# Mutations in an antibody Fv modelled against a Thorsellia YPEB domain protein

## Starting design

The starting design was an antibody Fv modelled on the peptidase propeptide and YPEB domain-containing protein from Thorsellia. All structures and binding effects were computed rather than measured, and may be mistaken. Residues are numbered sequentially along each chain.

Target sequence: MKTQFFPMLLVASLSILLPNTEVFAKKSEQEMVRDAVRRGEILPLKQILELVNAEFDGDIIEIELDEDDDEWVYEIKVLTPQNRILEIEIDARKGRILDVDHK

Starting design: VH: QVQLQESGPGLVKPSETLSLTCSISGVSVSSLTWSWIRQSPGKGLEWIGYIDRSGYTIYNPSLKSRLTISVDTSKNQFSLKITSVTAADTAVYYCASEDEETDYAFDYWGQGTPVTVSS VL: EIVLTQSPATLSVSPGGRASLSCRASQSVLNFLSWYQQKPGQAPRLVIYGASNRATDISPRFSGSRSGTDFNLTISRMQSGDFAVYFCQQNLGLTYTFGQGTKLEIK

The Fv sat across a basic stretch of the target containing R93, K94 and R96. Target R96 formed a salt bridge with heavy E98, hydrogen-bonded to heavy T33 and light Y96, and lay against heavy Y50 and Y104. Heavy D103 paired with target R93, while the backbones of light N91 and G93 hydrogen-bonded to target K94.

Nearby, heavy Y56 and light L94 covered a hydrophobic patch made of target L51, F56, I97 and V100, and heavy K64 paired with target E55. This design was the first reference, the term used here for the best design at each stage.

## Design 1: heavy Y104D

Heavy Y104, in CDR-H3, rested against target K94 and R96. The predicted affinity with aspartate here roughly equalled that of the reference, and the mutation was not kept. Heavy D104 formed salt bridges with both residues, while light N91 lost its hydrogen bond to target K94. The new charge pairing may have just offset the loss of that bond and the ring.

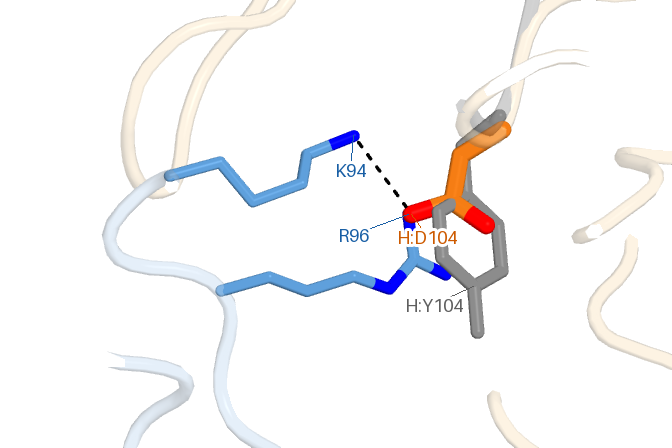
Heavy Y104D beside target K94 and R96, with the old side chain gray, the new one orange and target residues blue. These views use one predicted model apiece and draw its polar contacts as dashes; the text follows the consensus of the predictions, so the two can differ.

## Design 2: heavy Y50Q and light F32E

Two aromatic residues were replaced: heavy Y50, which lay against target R96, and light F32, which covered target R93 and K94. The pair was predicted to hinder binding severely and was dropped. No reliable complex emerged. Lost ring packing may have outweighed any attraction from the glutamate, although the mutations were not separated.

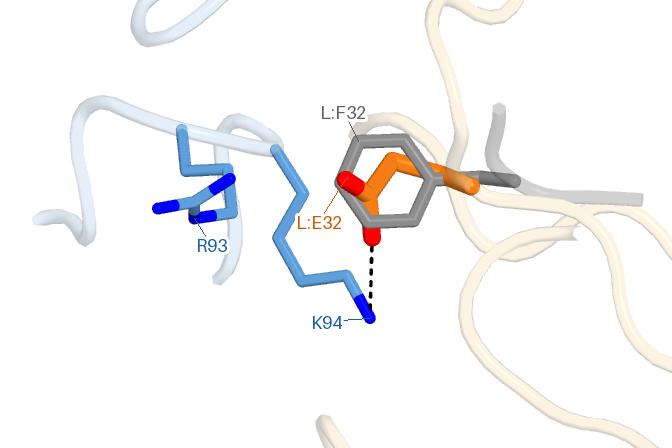
Light F32E with target R93 and K94.

## Design 3: heavy Y50L and D103P

Leucine replaced heavy Y50 beside target R96, and proline replaced heavy D103, the salt-bridge partner of target R93. Versus the reference, this design was predicted to bind far worse and was discarded. Its placement was uncertain. Proline removes the charge and restricts the backbone, either of which could have mattered, as could the leucine.

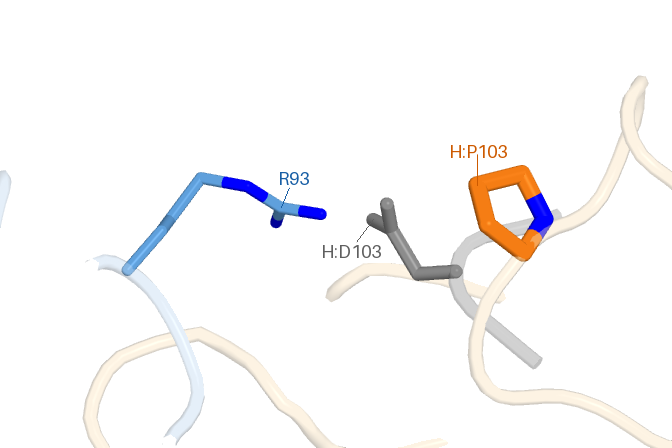
Heavy D103P laid onto the earlier design's pose, with target R93.

## Design 4: heavy Y50W and Y104D

Both heavy-chain tyrosines contacted target R96, and heavy Y104 also reached target K94. With both mutations applied, computed binding went down sharply, and the reference stood. No dependable pose was available to explain this. Since heavy Y104D alone had been neutral, the tryptophan was probably unfavorable in this particular combination.

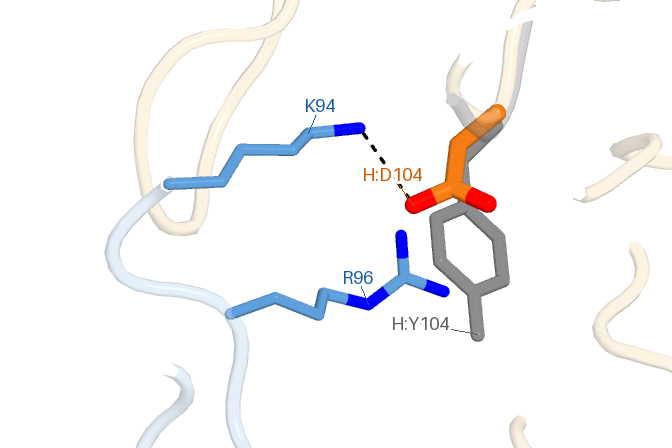
Heavy Y104D with target K94 and R96.

## Design 5: heavy D103L

Heavy D103, paired with target R93, was changed to a similarly branched but nonpolar leucine. The predicted affinity trailed that of the reference by a wide margin, so aspartate stayed. The Fv could not be positioned with confidence. This single mutation suggested that the carboxylate mattered, probably through its salt bridge.

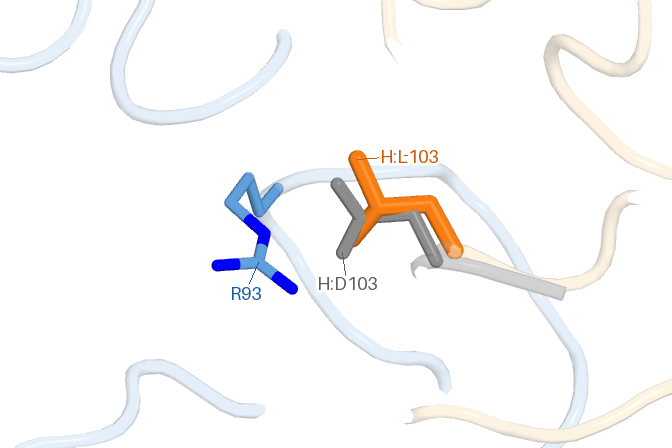
Heavy D103L with target R93.

## Design 6: heavy T57S and Y104K

Heavy T57 only grazed target E55, whereas heavy Y104 leaned on target K94 and R96. For this binder, serine and lysine at these positions were predicted to hinder binding greatly, and neither was kept. The binding mode was unresolved. Repulsion between the new lysine and the basic stretch was plausible, although the serine may have contributed.

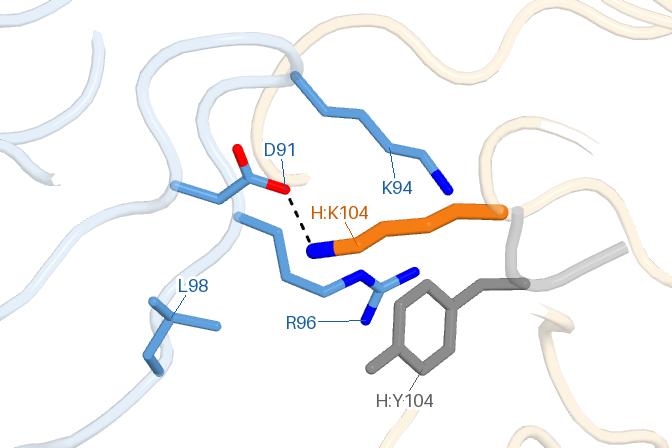
Heavy Y104K with target D91, K94, R96 and L98.

## Design 7: heavy Y104R

Arginine alone replaced heavy Y104 next to target K94 and R96. The design was modelled to bind far worse than the reference and was set aside. It gave no trustworthy pose. With tyrosine and aspartate both tolerated here, the likeliest cause was a positive charge facing two others.

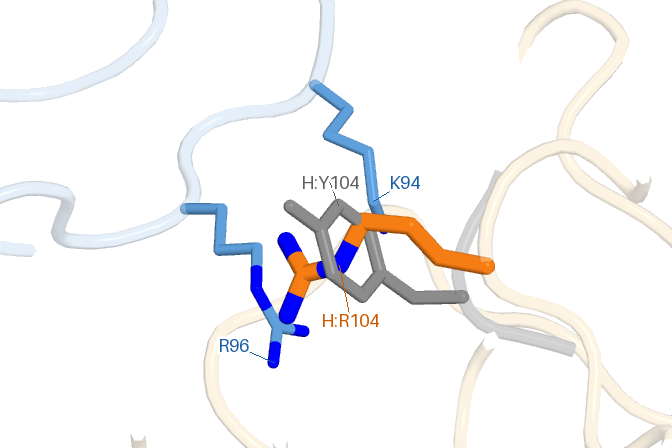
Heavy Y104R laid onto the earlier design's pose, with target K94 and R96.

## Design 8: heavy D52N

Heavy D52, in CDR-H2, made only marginal contact with target I97. When asparagine was substituted, predicted binding went up, and this design became the reference.

Heavy N52 hydrogen-bonded to the backbone of target I97. An amide can donate a hydrogen bond where a charged carboxylate cannot, which probably suited this target strand. The gain came although heavy T33 lost its bond to target R96 and heavy Y104 its packing against target K94.

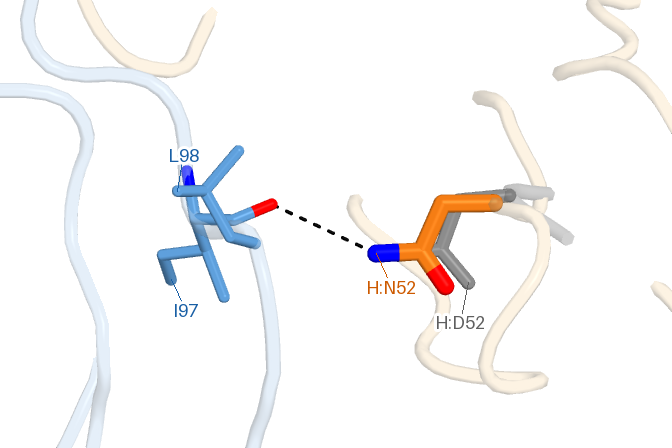
Heavy D52N with target I97 and L98.

## Design 9: heavy Y50R and light G93I

Heavy Y50 lay against target R96, and light G93 shared a backbone-to-backbone hydrogen bond with target K94. The affinity computed with arginine and isoleucine fell far short of the reference, and both were rejected. No convincing complex was obtained. Arginine could have repelled target R96, and isoleucine could have crowded the close backbone approach that glycine allowed.

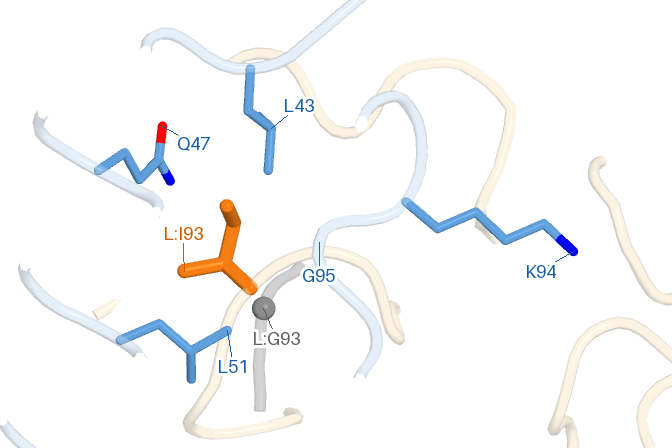
Light G93I with target L43, Q47, L51, K94 and G95.

## Design 10: light Y96W

Light Y96, in CDR-L3, hydrogen-bonded to target R96. Tryptophan here was predicted to hinder binding, so tyrosine was retained. Light W96 rested against the arginine without the hydrogen bond, suggesting that a larger ring did not make up for the tyrosine hydroxyl.

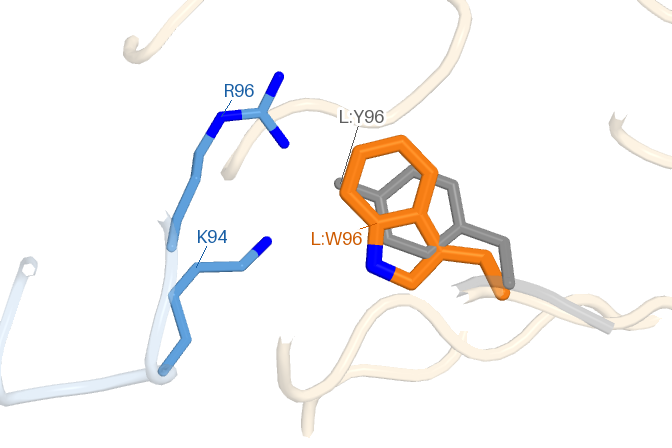
Light Y96W with target K94 and R96.

## Design 11: heavy Y50W and E98D

Both original residues met target R96, heavy Y50 through packing and heavy E98 through a salt bridge. The design was predicted to bind about as well as the reference and was not adopted.

Heavy D98 kept the salt bridge, while heavy W50 merely brushed target I97. Heavy T33 and Y104 regained contacts with target R96 and K94, respectively, perhaps balancing the loss of the bridge from heavy K64 to target E55. Tryptophan was thus tolerated in this setting, unlike in design 4.

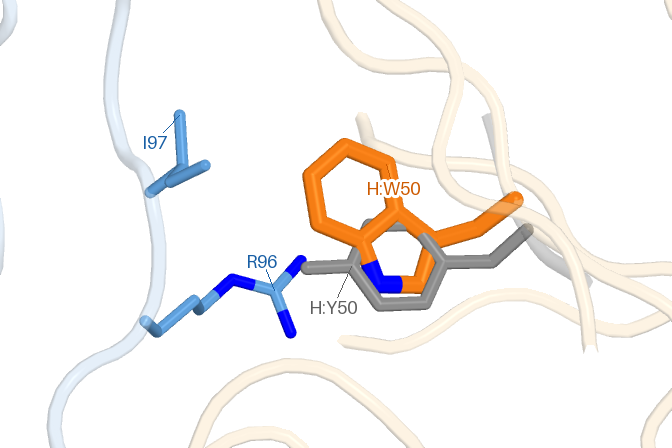
Heavy Y50W with target R96 and I97.

## Design 12: heavy D103Y and light G93K

In the reference, heavy D103 paired with target R93, and both it and light G93 made backbone hydrogen bonds to target K94. With tyrosine and lysine introduced, expected binding dropped steeply, and neither was carried forward. The pose was indeterminate. Removing the acid or adding a long cation near target K94 could each have been responsible.

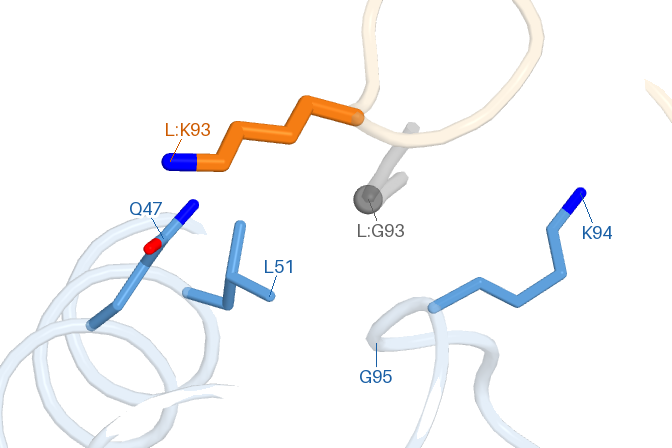
Light G93K laid onto the earlier design's pose, with target Q47, L51, K94 and G95.

## Design 13: heavy Y104D and F106L

Heavy Y104 now packed against target R96 alone, and heavy F106 had no consistent target contact. The predicted affinity conferred by these mutations exceeded that of the reference, and both joined heavy N52 in the new reference.

Heavy D104 formed salt bridges with target K94 and R96. Heavy D103 gained a bridge to target K94 and light Y96 settled against target R96, although light N91 lost its bond to target K94. Two adjacent acids plausibly complemented the basic stretch. However, heavy Y104D had been neutral in design 1, so the gain may have depended on heavy N52 or on heavy L106, which still lacked a steady target contact.

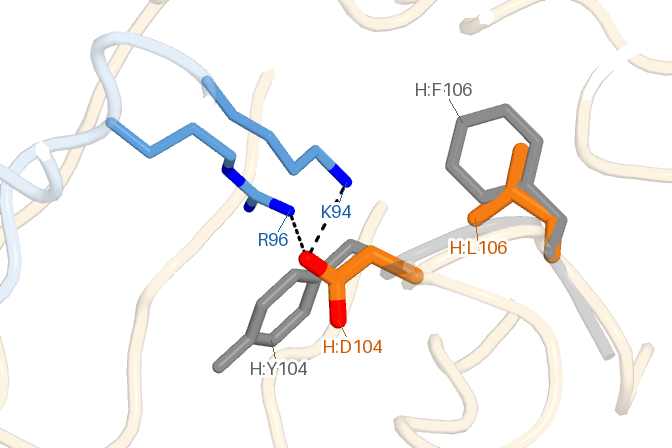
Heavy Y104D and F106L with target K94 and R96.

## Design 14: heavy I58F and D103E

Heavy I58 lay against target E55, and heavy D103 bridged target R93 and K94. Enlarging both was predicted to hinder binding markedly, and the reference was unchanged.

Heavy F58 still contacted target E55. Heavy E103 kept the salt bridge to target R93 but lost that to K94, and heavy D104 came near the like-charged target D91. The longer acid may have disturbed the charge pairing, though an effect of the phenylalanine could not be excluded.

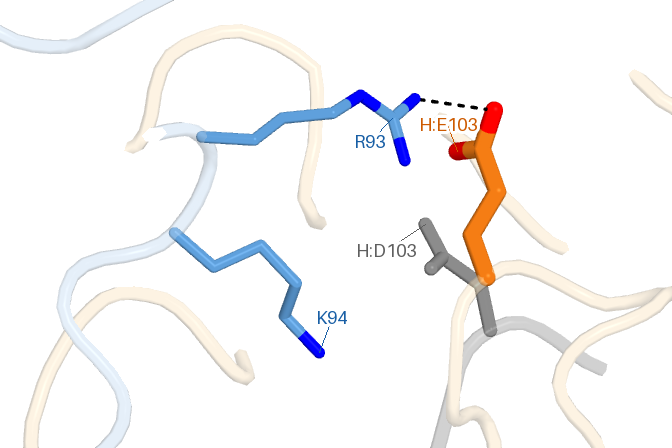
Heavy D103E with target R93 and K94.

## Design 15: heavy N52D and D104Y

Heavy N52, bonded to the backbone of target I97, and heavy D104, bridging target K94 and R96, were returned to their starting identities. Versus the reference, the design was computed to bind worse, so both reversions were dropped.

The hydrogen bond and salt bridges gave way to a glancing contact and ring packing. Heavy S54 also lost its contacts with target L98 and D99. Heavy F106L, the only mutation left, therefore seemed insufficient to explain the accumulated gains.

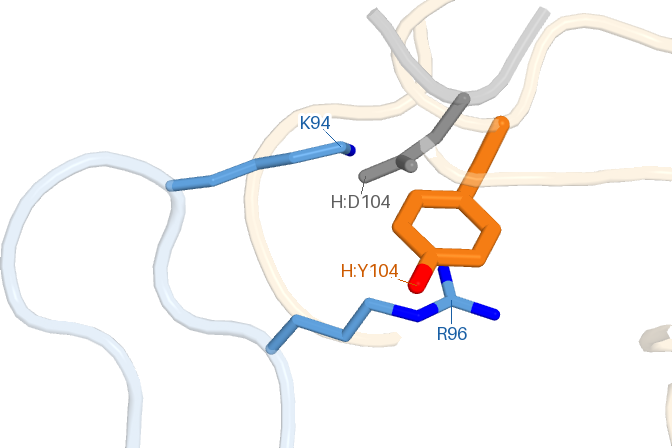
Heavy D104Y with target K94 and R96.

## Design 16: heavy S54K

Heavy S54 hydrogen-bonded to the backbone of target L98 and lay against target D99. With lysine here, predicted binding stayed essentially flat, and serine was kept. Heavy K54 still touched target D99, but lost the hydrogen bond and formed no salt bridge. Loose electrostatic attraction may have compensated, or the bond may have contributed little.

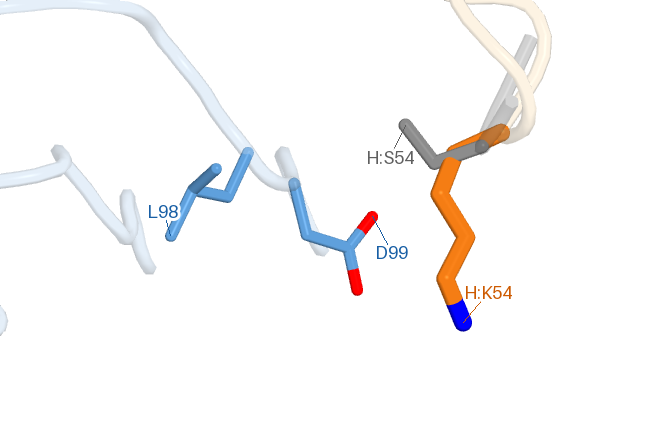
Heavy S54K with target L98 and D99.

## Design 17: heavy Y50H and light L30N

By this stage heavy Y50 only skimmed target R96, and light L30 made similarly faint contact with target L43. The modelled affinity with histidine and asparagine surpassed that of the reference, and both were carried forward.

Both new residues remained peripheral, with light N30 also grazing target G40. The backbones of light N91 and G93 gained hydrogen bonds to target R96, and heavy D104 packed against it. Heavy E98 lost its bridge to that arginine, and heavy D103 its bonds to target K94. The mutated residues' own contacts did not explain the gain, which may have reflected a reseating of target R96 by either mutation or both.

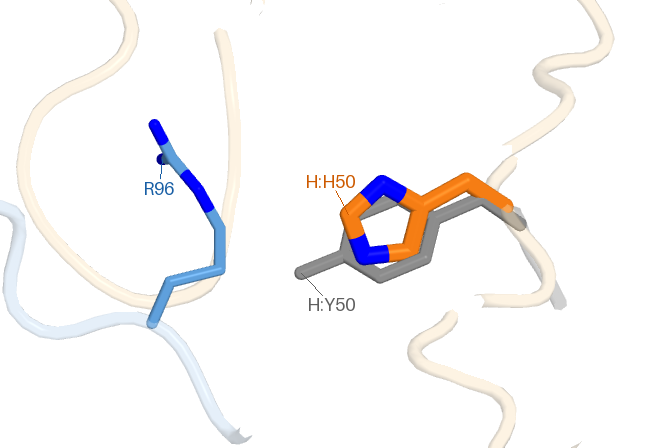
Heavy Y50H with target R96.

## Design 18: light F32A and L94I

Light F32 covered target R93 and K94, while light L94 lay against target L51, E55 and I97. Together, the mutations were predicted to hinder binding, and they were not kept.

Light A32 scarcely reached target K94, and light I94 retained target L51 and I97 but not E55. Light N91 lost its bond to target R96, although heavy E98 regained its salt bridge there. Reduced packing at either mutated site was a likely cause.

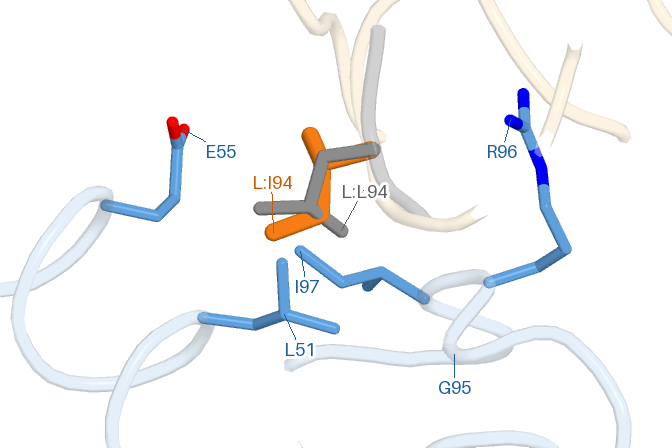
Light L94I with target L51, E55, G95, R96 and I97.

## Final design

Design 17 was the best overall, with a confidently modelled interface and far better predicted binding than the starting design. It carried heavy Y50H, D52N, Y104D and F106L, and light L30N.

Final design: VH: QVQLQESGPGLVKPSETLSLTCSISGVSVSSLTWSWIRQSPGKGLEWIGHINRSGYTIYNPSLKSRLTISVDTSKNQFSLKITSVTAADTAVYYCASEDEETDDALDYWGQGTPVTVSS VL: EIVLTQSPATLSVSPGGRASLSCRASQSVNNFLSWYQQKPGQAPRLVIYGASNRATDISPRFSGSRSGTDFNLTISRMQSGDFAVYFCQQNLGLTYTFGQGTKLEIK

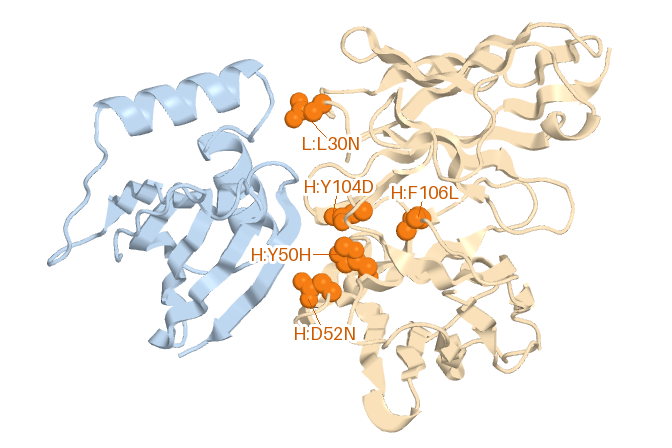
The final complex, with the target pale blue, the binder pale orange and side chains that differ from the start as orange spheres.

## What the predictions favored

At target R93, K94 and R96, the predictions favored short acids in CDR-H3, namely aspartates at heavy 103 and 104, the latter in the company of heavy N52 and L106. The light chain supported them with a hydrogen-bonding tyrosine at 96, an aromatic ring at 32 and backbone hydrogen bonds from N91 and G93.

Along the target strand, a neutral hydrogen-bond donor at heavy 52 was preferred to an acid, while heavy 54 accepted serine or lysine. Heavy Y56 and light L94 covered the hydrophobic patch, and heavy I58 and K64 met target E55, although none of these was mutated alone.

The predictions argued against a positive charge at heavy 104, replacement of heavy D103 and tryptophan at light 96. Bulky residues at light 93 and loss of the light F32 ring also appeared unfavorable, but only in paired mutations. Heavy 50 depended on context, and the best predicted binder carried a compact histidine there.